# Design review: a helical minibinder against FlhD

The target was the flagellar transcriptional regulator FlhD from Betaproteobacteria: MQANELTMEIKELNLTYLMLAQQMVRADKDMAIFRLGISKDIAEILGVLTPGQILKLSNSNMMLCRIRFDDSLVLGMLANYGKEKTMVQSHAAILLAGQPVEEIS

The starting design was a 94-residue minibinder: SPESEWARAQRRRRAEIARLVPVVLARANELMRERGRPGRRATAEDVFDAWREVAAGVRDPDAAYGLFLVALQRWVFRNGDALLDDVLEYVRRQ

Folding the sequences together gives this model.
């Protein structure tokens, strides 16, 4: 009973997501790619889905979308604001490892 | 700004859909009962015809479209997953 209710909630969210994503892509594909965190190929597919395809895709027991920032370090930093100094130093090291050498002051 | 106006339009559209979904489902139930089908089983025609009646008063075509999708999904939830294939076939023929 609780599992069936959860499944229905997931399907409702999937439909809401697909409807919004399609409207975003149709209004401004580049903005949709940026805001949804999806590839150009996925955006083009979303834009041309038919009503039947949307209904069929939404009828899944799994969420269609994922948390965009799926990095436990980043999410842990945001959740643990009380250790900002230590975590800022750790994040700065990670960010600097990915950036060109520059003077940082 | 154009982005803010788009967002406000999306909120109005969603609010209109949320308001009208119960109206469509109630009408679909009325049609199901009026049609006297054996076993009183729900059909795709019940929800499609109900949507057509309600959507006639909807000016925003994107709202009418969204209402269609949500009403069909809720009709399937209410009446069982076995109805899904009938709904998909009916939609394909439209």
């Amino acid at each position: 009973m609780q599992a069936n209710e959860l499944t229905m909630e997931i399907k409702e969210l999937n439909l809401t997501y697909l409807m919004l994503a399609q409207q975003m892509v149709r209004a401004d594909k580049d903005m949709a790619i940026f805001r949804l965190g999806i590839s150009k190929d996925i955006a083009e597919i979303l834009g041309v889905l038919t009503p039947g395809q949307i209904l069929k895709l939404s009828n899944s027991n799994m969420m269609l979308c994922r948390i965009r920032f799926d990095d436990s370090l980043v999410l842990g930093m945001l959740a643990n604001y009380g250790k900002e100094k230590t975590m800022v130093q750790s994040h700065a090291a990670i960010l600097l490892a990915g950036q060109p050498v520059e003077e940082i002051s | 700004s154009p982005e803010s106006e788009w967002a406000r339009a999306q909120r109005r559209r969603r609010a209109e859909i949320a308001r009208l979904v119960p109206v469509v489902l109630a009408r679909a139930n009325e049609l199901m009962r009026e049609r006297g089908r054996p076993g009183r089983r729900a059909t795709a025609e019940d929800v499609f015809d109900a949507w057509r009646e309600v959507a006639a008063g909807v000016r925003d075509p994107d709202a009418a479209y969204g209402l269609f999708l949500v009403a069909l999904q809720r009709w399937v939830f209410r009446n069982g997953d076995a109805l899904l294939d009938d709904v998909l076939e009916y939609v394909r023929r439209q």

The site spanned two mostly helical stretches of FlhD, roughly M8 to R26 and T50 to N59. It offered nonpolar surface at L15, M19, P51, I54 and L55, alongside charged residues such as K11, E12 and K56. The binder met it mainly through helices 3 and 4.

All structures and binding outcomes described here came from a model, and none was measured. Each variant changed the binder and was compared with the working design, the best one up to that point.

## 1. V91E

V91, on helix 4, only grazed target P51 and G52. Replacing it with glutamate was predicted to diminish binding sharply. The model could not place the binder reliably, so no contacts were available to explain the loss in this sequence background.

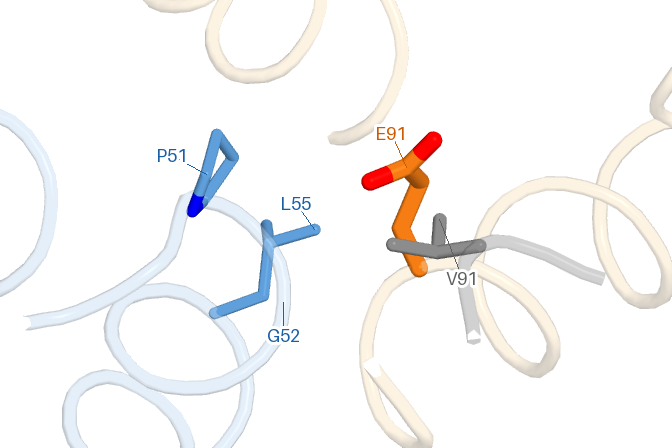
V91E near target P51, G52 and L55, with the old side chain in gray, the new one in orange and target residues in blue. The close-ups each come from a single predicted structure, whose polar contacts are dashed; the text counts only contacts that most of the models share.

## 2. W6F/V91E

This variant paired V91E with a change on helix 1, where W6 rested against target M24 and A27. Predicted binding again fell steeply, and the starting design stayed. No dependable complex emerged, and because V91E alone had done the same, the effect of W6F remained unknown.

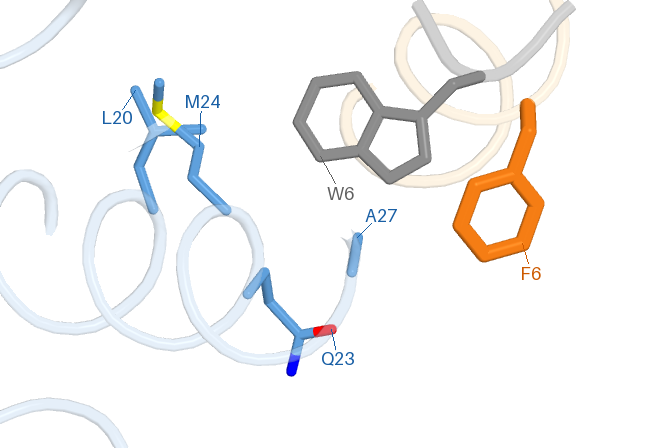
W6F, overlaid on the earlier design's pose, near target L20, Q23, M24 and A27.

## 3. Y65Q

Y65, on helix 3, lay against target P51. Glutamine there was predicted to boost binding, and this variant became the working design. Q65 hardly reached P51, while binder L69 gained contact with target L15. Removing the bulky ring may have let helix 3 settle better onto the nonpolar surface.

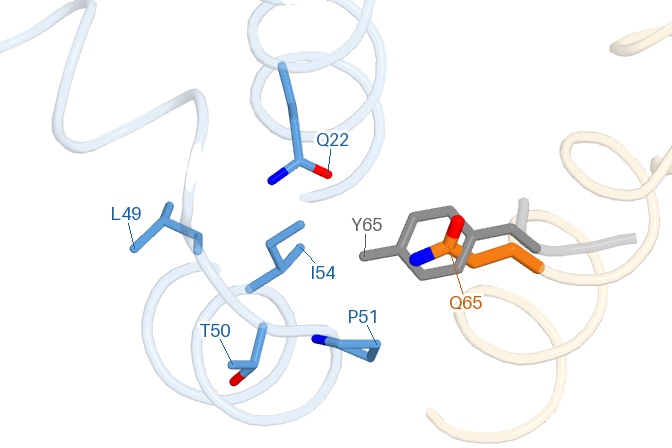
Y65Q beside target Q22, T50, P51 and I54.

## 4. L84I/V91E

Both changes fell on helix 4, where L84 touched target L55 and N59, and V91 skimmed G52. Together they boosted predicted binding and were carried forward.

I84 kept the leucine's partners and added target K56. E91 lay against T50 and P51, hydrogen bonding to T50 and the G52 backbone. Binder F68 reached target P51, and binder Q73 reached L55. Binder D81 traded its salt bridge with K11 for a hydrogen bond to N59, while W6 lost target Q23.

A carboxylate suits the exposed backbone amides at the start of a helix, which may explain how E91 fitted here. Its earlier failures suggested a dependence on Q65, I84 or both, and neither new change could be credited alone.

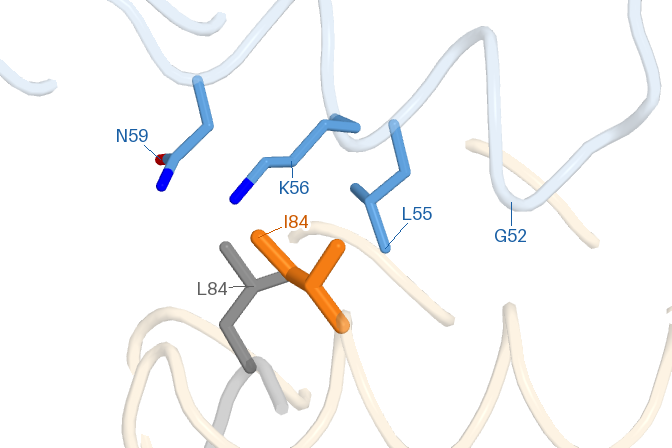
L84I among target G52, L55, K56 and N59.

## 5. Q65Y

In the working design, Q65 now hydrogen bonded to target Q22 and R26. Restoring tyrosine was predicted to diminish binding greatly, and the binder had no reliable placement. Losing those bonds probably contributed. Every variant combining Y65 with E91 had fared this way, so the two may have been incompatible near target P51.

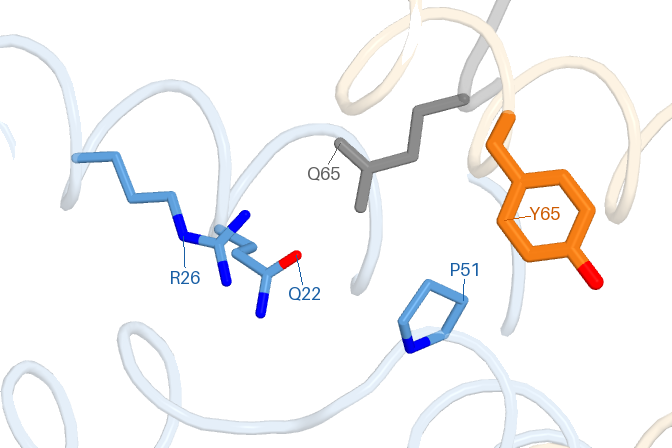
Q65Y near target Q22, R26 and P51.

## 6. Q65R

Arginine replaced the same glutamine, the partner of target Q22 and R26. Predicted binding was essentially unchanged, and Q65 was retained. R65 kept a hydrogen bond to Q22 but brought a positive charge close to R26. A flexible polar side chain seemed acceptable, although repulsion may have cancelled any benefit.

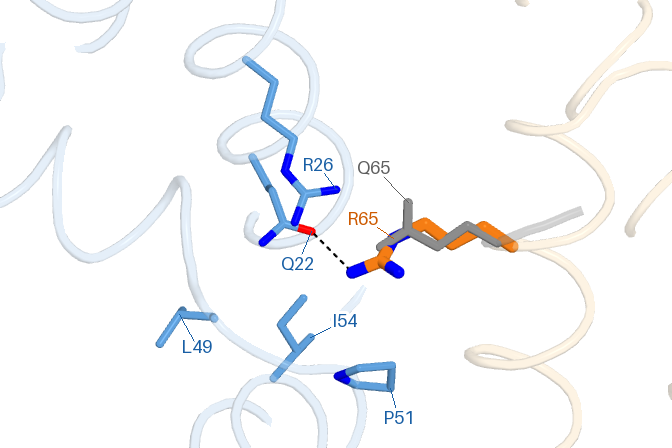
Q65R beside target Q22, R26, P51 and I54.

## 7. R74M

R74, on helix 3, formed a salt bridge with target E12. Changing it to methionine diminished predicted binding, so arginine stayed. M74 still touched E12, but nonpolar contact was probably a poor substitute for pairing with its charge.

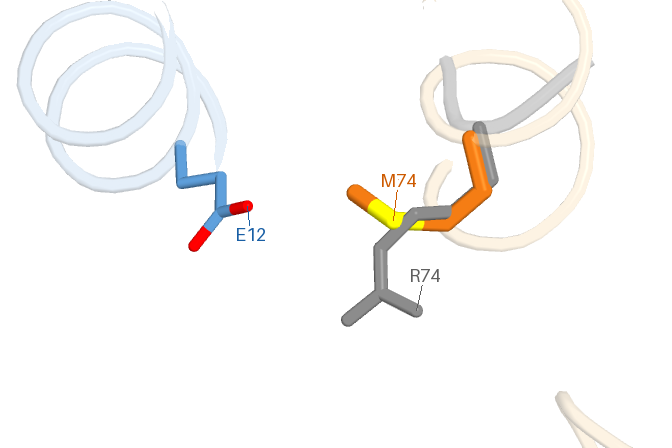
R74M next to target E12.

## 8. V87H

V87, on helix 4, sat against target G52. With histidine in its place, the model predicted much weaker binding and settled on no trustworthy arrangement. Glycine lets a neighboring helix approach closely, so there was probably little room for a larger, more polar ring.

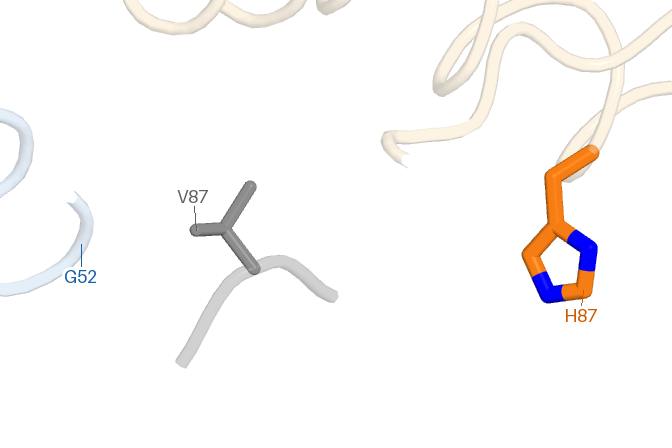
V87H, overlaid on the earlier design's pose, near target G52.

## 9. E91S

E91 touched target T50 and P51 and hydrogen bonded to T50 and the G52 backbone. Shortening it to serine was predicted to diminish binding severely. S91 held no lasting contact, and three helix 3 contacts disappeared: F68 with target P51, L69 with I54, and Q73 with L55. Binder W6 picked up target Q23 and A27. Serine was apparently too short to secure this end of the interface.

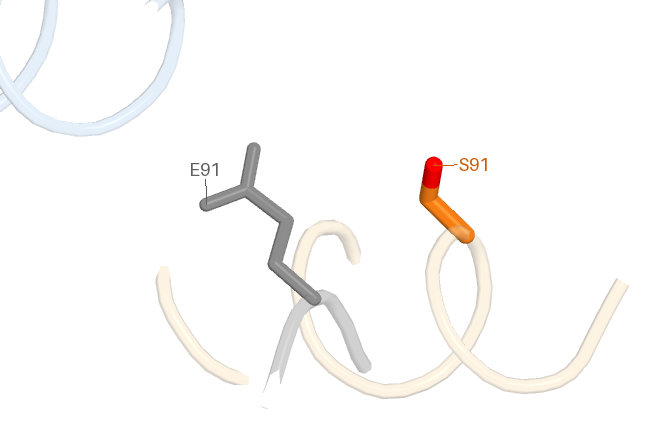
E91S, with the old binder overlaid on the new pose and no target residue near enough to draw.

## 10. L69Q

L69, on helix 3, nestled among target L15, M19, P51 and I54. Glutamine left predicted binding about level and was not adopted. Q69 kept those partners and added a hydrogen bond to the P51 backbone, while target L55 gained binder V76 and V87 and lost L72. The new bond may have offset the cost of placing an amide in nonpolar surroundings.

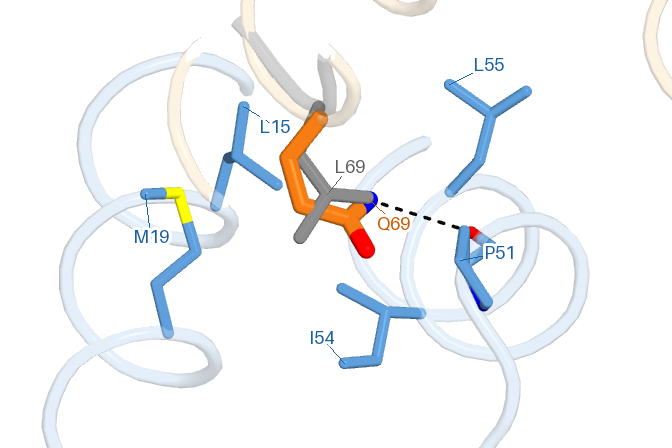
L69Q among target L15, M19, P51, I54 and L55.

## 11. Q73W/D85W

Q73, on helix 3, hydrogen bonded to the target K11 backbone and touched E12, L15 and L55. D85, on helix 4, only brushed K56. The two tryptophans were predicted to diminish binding heavily.

W73 touched the same residues without the hydrogen bond, and W85 found no stable partner. Binder L69 lost target L15, and binder F77 lost K11 and E12. Bulk at position 73 may have displaced its neighbors, though the two changes were not separated.

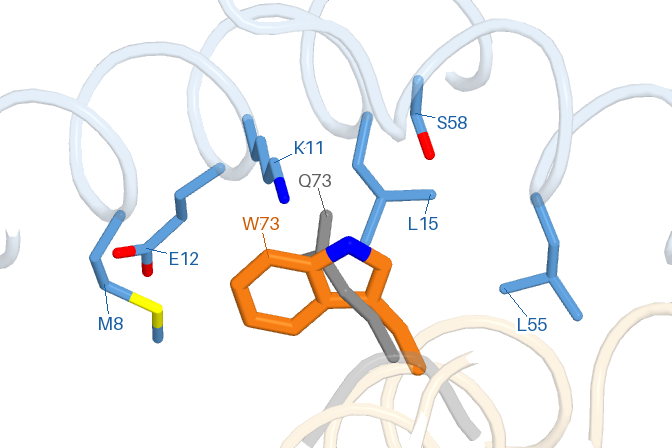
Q73W near target K11, E12, L15 and L55.

## 12. F68W

F68, on helix 3, leaned on target P51. Enlarging it to tryptophan made little difference to predicted binding, and the working design stood. W68 also touched only P51, so the extra ring surface apparently went unused.

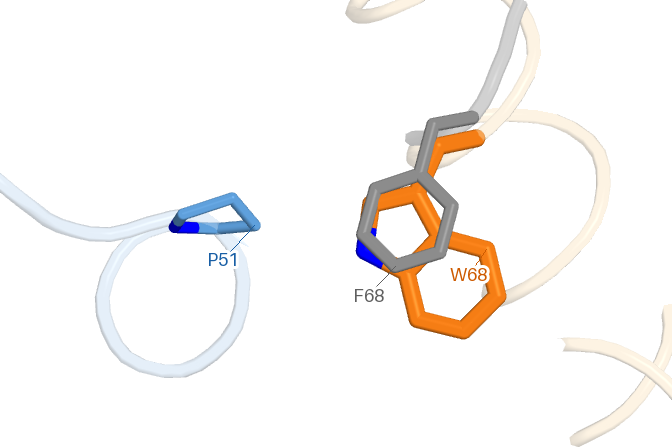
F68W beside target P51.

## 13. Q73M

Methionine replaced Q73, which bonded to the target K11 backbone amid E12, L15 and L55. A large drop in binding was predicted, with no well-defined complex. Methionine is close to glutamine in size but lacks its amide, suggesting that the backbone hydrogen bond mattered beyond simply filling the space.

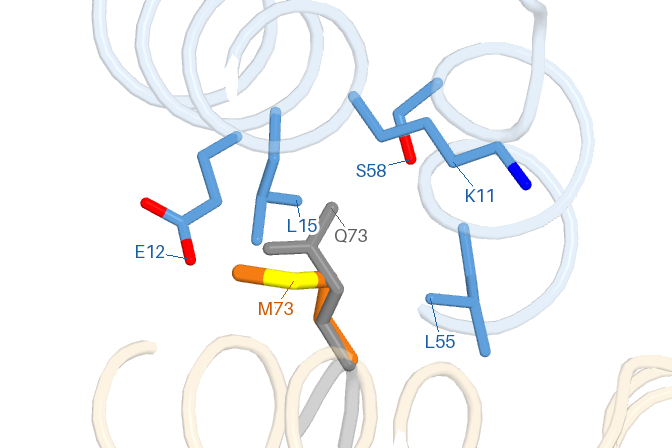
Q73M among target K11, E12, L15, L55 and S58.

## 14. I84D

I84 fitted against target L55, K56 and N59. Aspartate there was predicted to diminish binding drastically, and the binder's position became uncertain. Even with K56 nearby, a short charged side chain probably could not replace the nonpolar packing and was costly to bury.

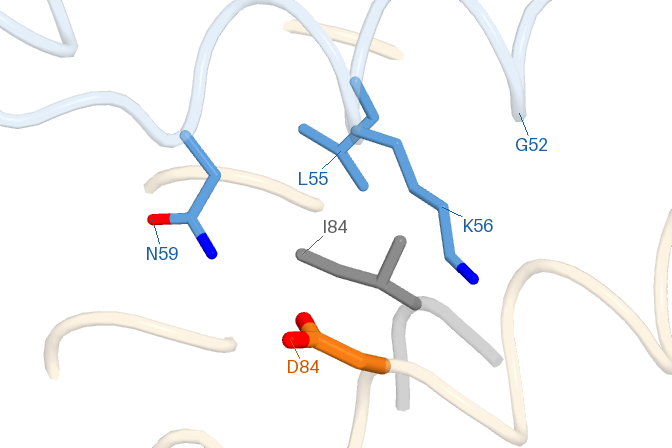
I84D near target G52, L55, K56 and N59.

## 15. F68L

Leucine replaced F68, whose ring contacted target P51. The change was predicted to boost binding and entered the working design. L68 still touched P51, binder D62 gained target Q23, and D81 recovered its salt bridge with target K11. Binder V70 lost M19, and L72 lost L55. The smaller side chain may have allowed a favorable shift of the binder, since its own contact did not explain the gain.

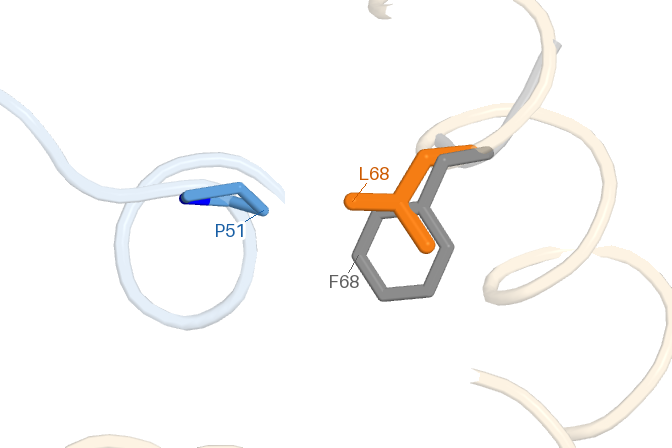
F68L beside target P51.

## 16. L68Y/I84L

L68 touched target P51, and I84 touched L55, K56 and N59. Changing both diminished predicted binding by a wide margin, and neither change was kept.

Y68 stayed on P51, but L84 no longer reached K56. Binder V87 lost target G52, while V70 regained M19. The different branching of leucine may have unsettled helix 4, but the tyrosine could also have been responsible.

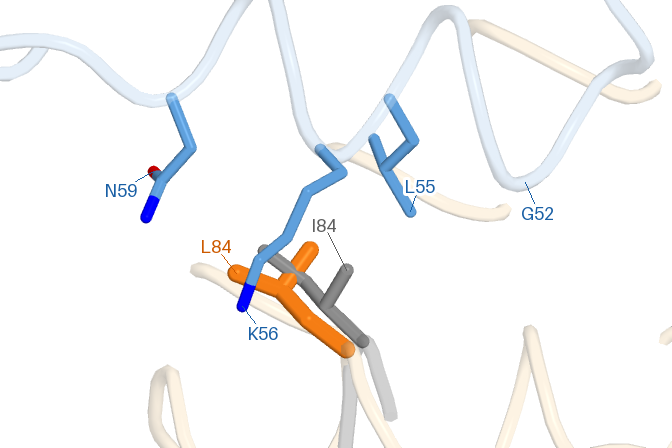
I84L among target G52, L55, K56 and N59.

## What the predictions favored

The best design was variant 15, carrying Y65Q/F68L/L84I/V91E. It had a confidently modelled interface and was predicted to bind far better than the start.

Its sequence was: SPESEWARAQRRRRAEIARLVPVVLARANELMRERGRPGRRATAEDVFDAWREVAAGVRDPDAAQGLLLVALQRWVFRNGDALIDDVLEYERRQ

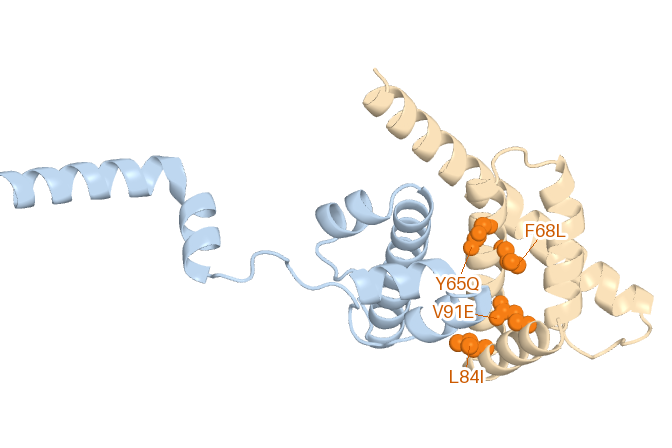
The whole final complex, with FlhD in pale blue, the binder in pale orange and side chains that differ from the start as orange spheres.

On binder helix 3, the predictions favored a flexible polar residue at 65, facing target Q22, and leucine over an aromatic ring at 68, against P51. Position 69 accepted leucine or glutamine across L15, M19, P51 and I54. Glutamine was preferred at 73, where it bonded to the K11 backbone, and the unvaried F77 covered target M8, K11 and E12. Arginine outperformed methionine at 74, although its salt bridge was not among the final contacts.

On helix 4, they favored isoleucine at 84 against target L55, K56 and N59, and compact valine at 87 over G52. Glutamate at 91 bonded to T50 and the G52 backbone, but was favored only in designs that also had I84 and lacked Y65. Binder D81 and D85 paired with target K11 and K56, and L88 covered G52 and Q53.

The predictions argued against tyrosine at 65, losing the amide at 73, aspartate at 84, histidine at 87, serine at 91 and the combination L68Y/I84L. Overall, they favored modestly sized nonpolar side chains along the target helix beginning at P51, together with polar ones long enough to reach the target's backbone.